# Reshaping a nanobody against a Variovorax protein

The starting design is a 112-residue nanobody whose three binding loops, the CDRs, rest against a mostly helical surface. Its target is a Variovorax sp. protein annotated as "virulence factor membrane-bound polymerase C-terminal domain-containing protein", possibly just one domain of it. Every structure and outcome here is a computed prediction, and none comes from an experiment.

Target sequence: MLLFQNTVRFAELTTTELTPQNAAYINALAKDMLHFSPEPRVVSQLLDSAVLLGRTDEVAFYSARYKAAFPQAYAQWLKSEKLPRQSLGPLQ

Starting nanobody, numbered sequentially rather than by an antibody scheme: EVQLVESGGGLVQAGGSLRLSCVASGISVFENLMAWYRQPPGNERDWVATIIGRYTLYADSVKGRFTVSRDNAKNTLYLQMNSLEPEDTATYYCWDSFSDIWGQGTLVTVSS

Predicted starting complex, target first:
């Protein structure tokens, strides 16, 4: 029963497009899912949402764990460009 | 052993520019979350900028004026500082979040 509910939440987490408006929701959902499914896609959504929210302490904490636990997936996450550049870099 | 060495600090007039460097050993500046902090005279360390993978993040006080970058071949982190103001006067530190190691710092003095 609990595994089926988490399967539905996992599907929501992995299919929902991350935006500034839903970033806090996605971040909270990803944190909850880590308790049940500590797998790369959950950590990636947690990190991407934390970056969009500007939560540098969370990015530092979870990126270190991601590298330690899933080094190959972490290397691929480092190369992914899912967020708009203007939300991440210096103002032009 | 992790070691970070900053350089490029100095005296500059308001409106001027400087580029700081942080040469790293024992870690990868590409793979780790790297950051710049600064400590103004008589104050606590303040966060300036963070870089991890393709992402950069900046404190509001430096957005549009400072740019963090890196050279993976030289394992070096950079901070380009433009339109400098007297309030930017501080010792600037490079930090590796994964090892929690700091560099020795490089002093930047901005005169009016």
């Amino acid at each position: 029963m609990l595994l089926f509910q988490n399967t539905v939440r996992f599907a929501e987490l992995t299919t929902t497009e991350l935006t500034p408006q839903n970033a806090a929701y996605i971040n909270a959902l990803a944190k909850d899912m880590l308790h049940f499914s500590p797998e790369p896609r959950v950590v990636s959504q947690l990190l991407d949402s934390a970056v969009l929210l500007g939560r540098t302490d969370e990015v530092a904490f979870y990126s270190a764990r991601y590298k330690a636990a899933f080094p190959q997936a972490y290397a691929q996450w480092l190369k992914s460009e899912k967020l708009p550049r203007q939300s991440l870099g210096p103002l032009q | 052993e992790v070691q970070l060495v900053e350089s490029g600090g100095g005296l500059v007039q308001a409106g001027g520019s400087l580029r700081l460097s942080c040469v790293a050993s024992g870690i990868s500046v590409f793979e780790n979350l790297m950051a710049w902090y600064r400590q103004p005279p008589g104050n606590e360390r303040d966060w300036v900028a963070t870089i991890i993978g393709r992402y950069t993040l900046y404190a509001d006080s430096v957005k549009g004026r400072f740019t963090v970058s890196r050279d993976n071949a030289k394992n070096t982190l950079y901070l380009q500082m433009n339109s400098l103001e007297p309030e930017d006067t501080a010792t600037y530190y490079c930090w590796d979040s994964f090892s929690d190691i700091w560099g020795q710092g490089t002093l930047v003095t901005v005169s009016s």

In CDR1, L33 lies against the target's V59 and A60, while E31 forms a salt bridge and N32 a hydrogen bond with its K67. CDR2 spreads across target V51, T56, V59 and W77, and CDR3 sets F98 beside target K67 and Y74. Each mutant is compared with the baseline, the best design so far. All mutations are in the nanobody.

## L33F and I52V

L33 touches target V59 and A60, and I52 touches target V59 and W77. What happens when the first grows and the second shrinks?

The calculation strongly disfavors the pair and finds no reliable pose. Phenylalanine may crowd the helix, or valine may leave a gap, but the two effects cannot be separated.

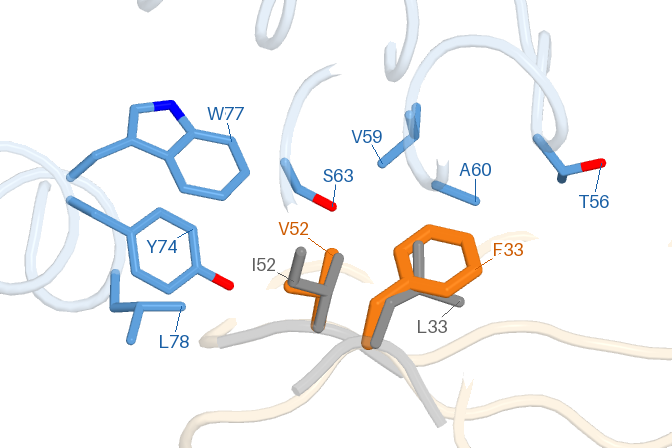
L33F and I52V near target V59, A60 and W77, with old side chains gray, new ones orange and target residues blue. Here and below, any dashes link polar atoms that lie close in one sampled model; some don't hold up in repeat predictions, and the text doesn't count them.

## R54K and L57M

R54 hydrogen-bonds to the backbone of target W77 and S80 and lies against S80 and E81. L57 rests on target T56. How do lysine and methionine compare?

The modelled interaction gets stronger, and this mutant becomes the baseline. K54 only grazes target residues 78 to 81, whereas M57 reaches target V51 and V59 as well as T56. Flexible methionine plausibly covers this nonpolar patch better, though neither mutation is tested alone.

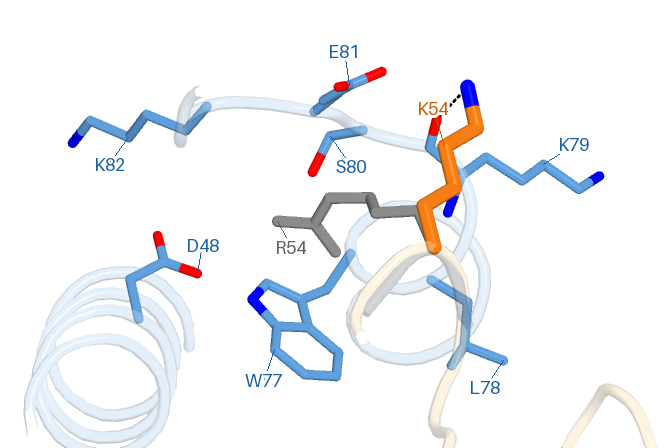
R54K beside target W77, S80 and E81.

## Y58F and F98H

Y58 brushes target L88, while F98 packs against target S63, A64, K67 and Y74. What follows from removing a hydroxyl at one site and introducing a smaller, polar ring at the other?

The predicted interaction weakens, so the baseline stays. F58 makes no lasting contact. H98 gains a hydrogen bond to target S63 but no longer packs on K67 or Y74, which may cost more than the bond returns.

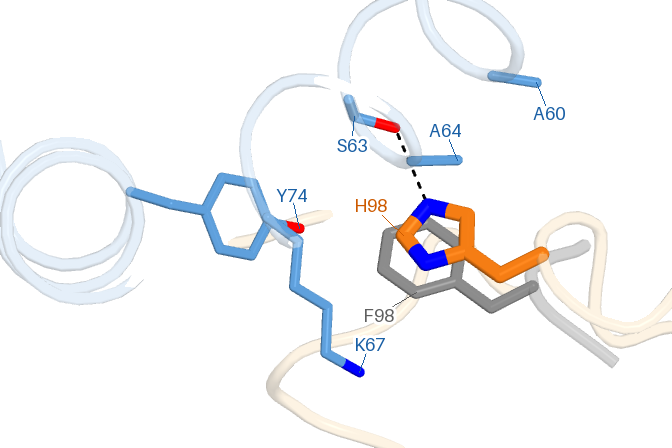
F98H among target S63, A64, K67 and Y74.

## Y55Q and F98Y

Y55 hydrogen-bonds to target D48 and lies against V51, W77 and L83. F98 still sits among target S63, A64, K67 and Y74. How does the design respond to giving up one ring and adding a hydroxyl to the other?

The calculation favors this mutant, and both mutations carry forward. Q55 keeps only target V51, but Y98 retains the phenylalanine's packing and adds hydrogen bonds to target S63 and Y74. Elsewhere, the nanobody's T50 gains a hydrogen bond to target T56, and K54 packs on target K79 and pairs with E81, while E31 loses its salt bridge. The new hydroxyl is a plausible source of the gain, but the credit belongs to the pair.

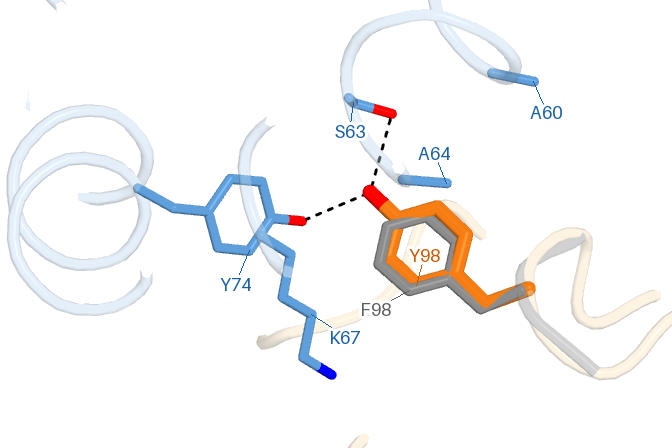
F98Y among target S63, A64, K67 and Y74.

## G53D and Y58K

G53 lightly touches target L78, and Y58 now has no persistent contact. What do charges do at these positions?

This mutant is heavily disfavored, with no dependable pose. Glycine may be needed for a tight fit or for the turn of CDR2, although the lysine could also contribute.

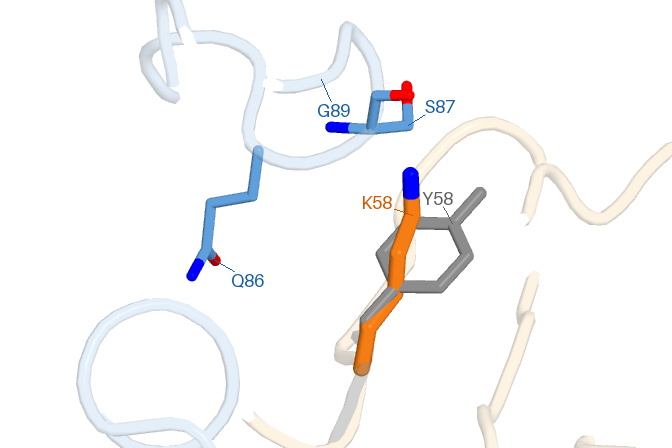
Y58K, superimposed on the baseline's pose, near target Q86, S87 and G89.

## I52L

I52 sits against target V59 and W77. Does it matter if leucine, its isomer, takes over?

The modelled interaction gets much weaker, and isoleucine stays. L52 contacts target W77 and L78. The nanobody's T50 loses its hydrogen bond to target T56, while E31 regains its salt bridge. Since only the branching differs, the site seems to demand a particular shape.

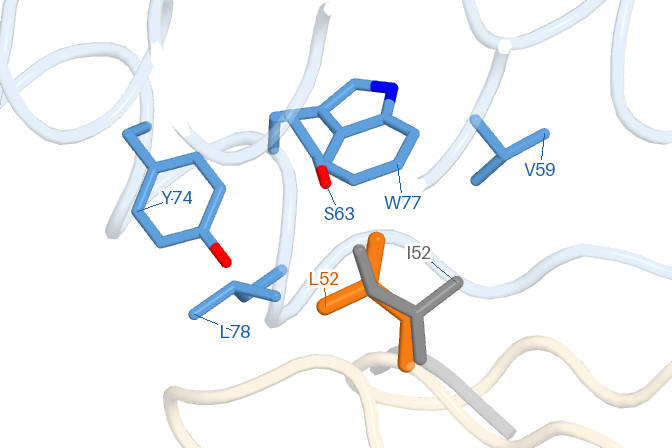
I52L near target V59, W77 and L78.

## F30Q and Y98L

F30 packs on target L78 and K79. Y98 lies among target S63, A64, K67 and Y74, hydrogen-bonding to the serine and tyrosine. What if both rings are replaced?

The calculation disfavors the change. Q30 only skims target L78, and L98 skims A64 and K67 without either hydrogen bond. E31's salt bridge returns, but apparently cannot make up for thinner packing at both sites.

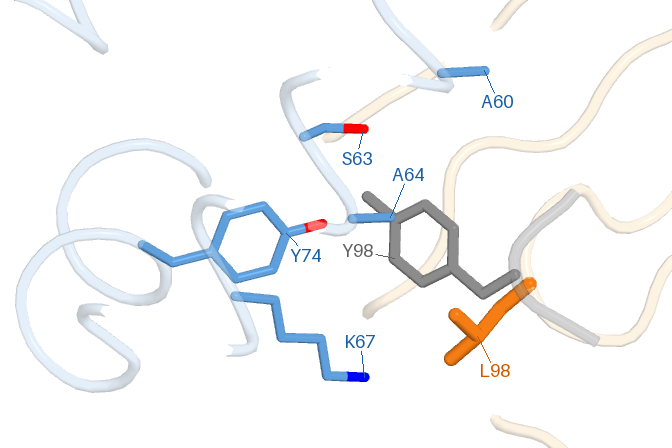
Y98L among target S63, A64, K67 and Y74.

## Y58H

Y58 has no regular partner on the target. Does histidine make a difference?

The prediction hardly moves, and the baseline keeps tyrosine. H58 finds no steady partner either, and K54 loses its packing on target E81. Position 58 seems peripheral, which points tentatively to the accompanying mutations in its earlier pairs.

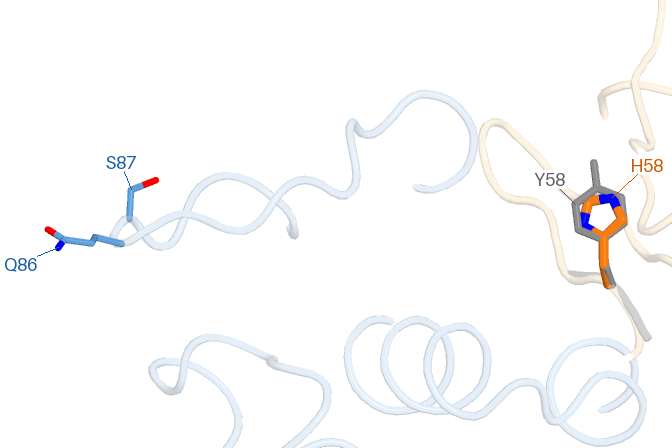
Y58H near target Q86 and S87.

## G53P and Q55E

G53 sits just within reach of target L78, and Q55 rests on target V51. How do a rigid proline and a negative charge affect CDR2?

Predicted binding falls sharply, and no convincing pose emerges. Proline may distort the turn, and glutamate may be poorly suited to a nonpolar neighbor. Either could be responsible.

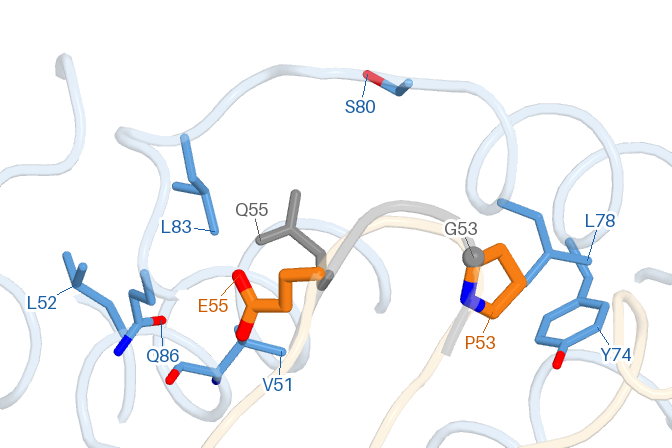
Q55E and G53P, superimposed on the baseline's pose, near target V51, L78 and S80.

## S97I

S97, in CDR3, makes only glancing contact with target A60. What does a larger, hydrophobic side chain do here?

The modelled interaction becomes far weaker. I97 still only grazes target A60. Meanwhile the nanobody's framework residue W47 and its M57 lose their packing on target T56, and T50 trades its hydrogen bond to that residue for simple contact. The added bulk may shift how the nanobody sits.

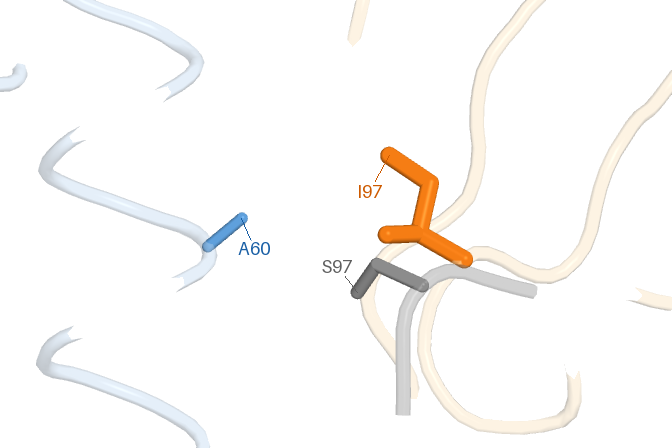
S97I beside target A60.

## S97A

The same serine lies at the fringe of target A60. What if it loses its hydroxyl instead?

This mutant is favored by the calculation and becomes the baseline. A97 touches target A60 just as lightly, so the contacts do not explain the gain. Together with the isoleucine result, it suggests a preference for a small, nonpolar side chain.

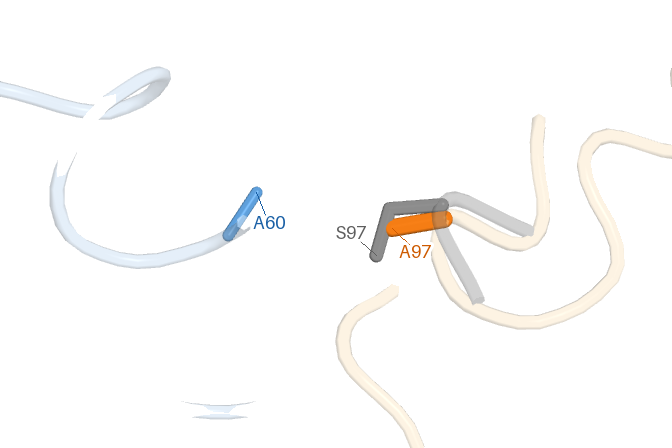
S97A beside target A60.

## F30L and Y98I

F30 covers target L78 and K79, and Y98 has its packing and hydrogen bonds around target S63 and Y74. Can aliphatic side chains stand in for both rings?

The computed interaction is much weaker. L30 just reaches target L78, and I98 packs only on A64. K54 loses a hydrogen bond to the backbone of target K79, although E31 recovers its salt bridge and the nanobody's W95 meets target A60. Hydrophobic character alone seems insufficient at one or both sites.

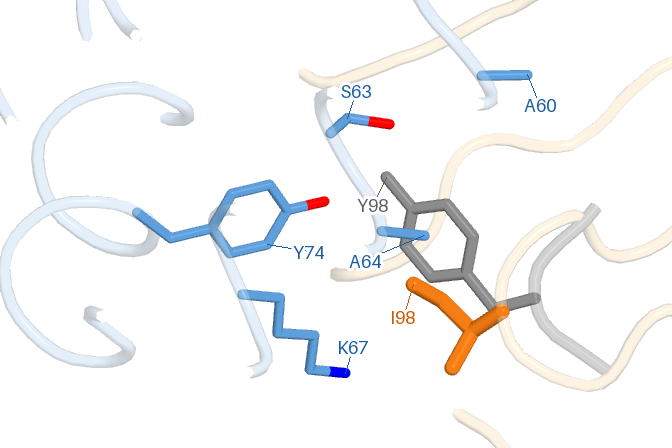
Y98I among target S63, A64, K67 and Y74.

## I52M

In the current baseline, I52 lies against target W77 and L78. How does unbranched methionine fare?

It is strongly disfavored, and the calculation settles on no trustworthy pose. As with leucine, the likely problem is shape. Isoleucine branches next to the backbone, which may help brace the loop.

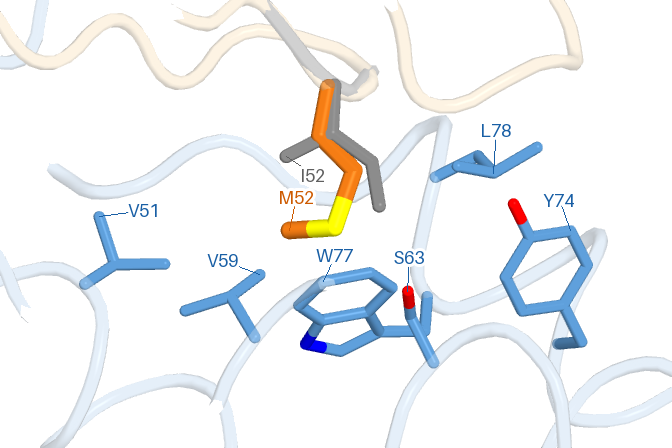
I52M, superimposed on the baseline's pose, near target V59, W77 and L78.

## I52V and G53I

I52 contacts target W77 and L78, and G53 brushes L78. What happens if bulk moves from one position to the next?

Again the modelled interaction weakens greatly, with no reliable pose. Valine keeps the branch but has less reach, and isoleucine may not fit where glycine sat. Neither mutation can be blamed alone.

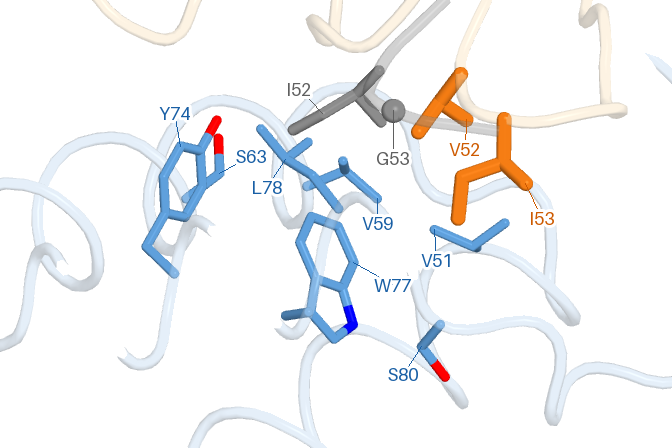
I52V and G53I near target V59, W77 and L78.

## K54F

K54 packs on target K79 and hydrogen-bonds to its backbone. What if an aromatic ring replaces the charge?

The calculation shows no real preference, so lysine stays. F54 lacks the hydrogen bond but lies against target K79 and E81. Packing may compensate, and a positive charge appears dispensable here.

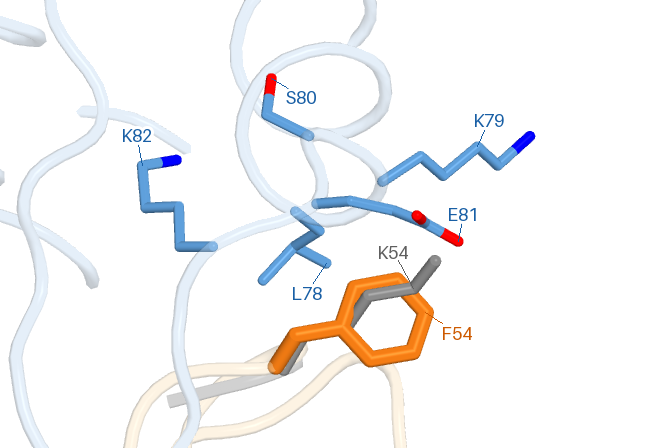
K54F beside target K79 and E81.

## T50K

The nanobody's T50 hydrogen-bonds to target T56. How does a long, charged donor compare?

The modelled interaction gets much weaker. K50 still hydrogen-bonds to target T56 and also packs on it, while M57 loses contact with target G54. The contacts hardly explain so large a drop, but crowding or a partly buried charge might.

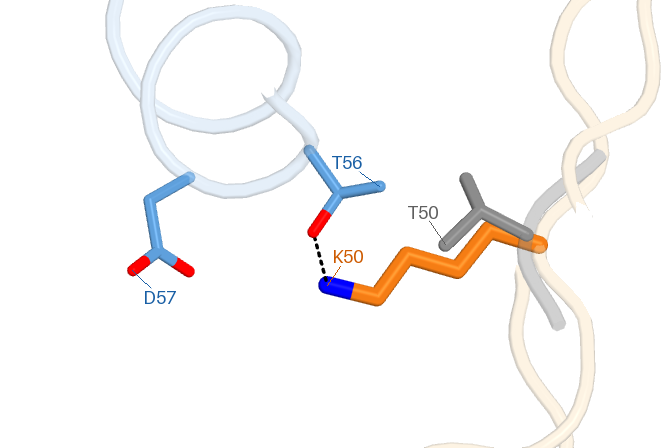
T50K beside target T56 and D57.

## The resulting design

The best design carries R54K, Y55Q, L57M, S97A and F98Y. The calculation favors it strongly over the start and models its interface with confidence.

Final sequence: EVQLVESGGGLVQAGGSLRLSCVASGISVFENLMAWYRQPPGNERDWVATIIGKQTMYADSVKGRFTVSRDNAKNTLYLQMNSLEPEDTATYYCWDAYSDIWGQGTLVTVSS

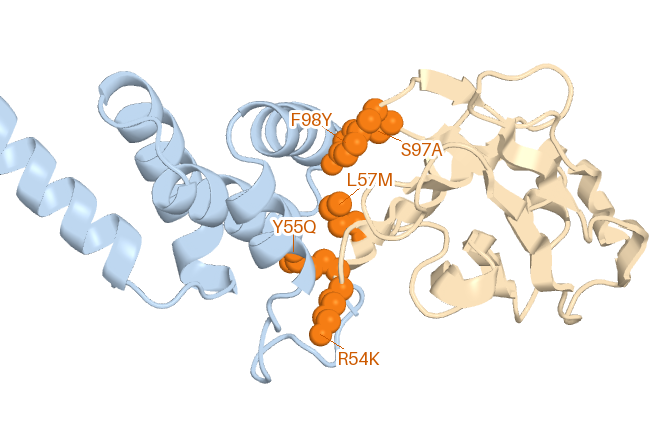
The final complex, with the target pale blue, the nanobody pale orange and side chains that differ from the start as orange spheres.

## What the predictions favor

The predictions favor nonpolar cover along the target's helices, supported by a few hydrogen bonds. Nanobody L33 covers target V59 and A60, M57 spans target V51, T56 and V59, and I52 meets target W77 and L78. Isoleucine's shape appears important, since neither leucine nor methionine can replace it.

Tyrosine at nanobody position 98 fills the site among target S63, A64, K67 and Y74 while forming hydrogen bonds, and F30 covers target L78 and K79. The evidence for both rings comes from paired mutations. Around target T56, the calculation favors keeping a compact threonine at nanobody position 50, alongside W47. Alanine is preferred at 97, while 54 and 58 tolerate some variation.

The changes to avoid are bulk at nanobody position 97, lysine at 50, reshaping 52 and, less certainly, replacing G53. E31's salt bridge to target K67 is a poor guide, as it returns in several disfavored mutants and is absent from the best design.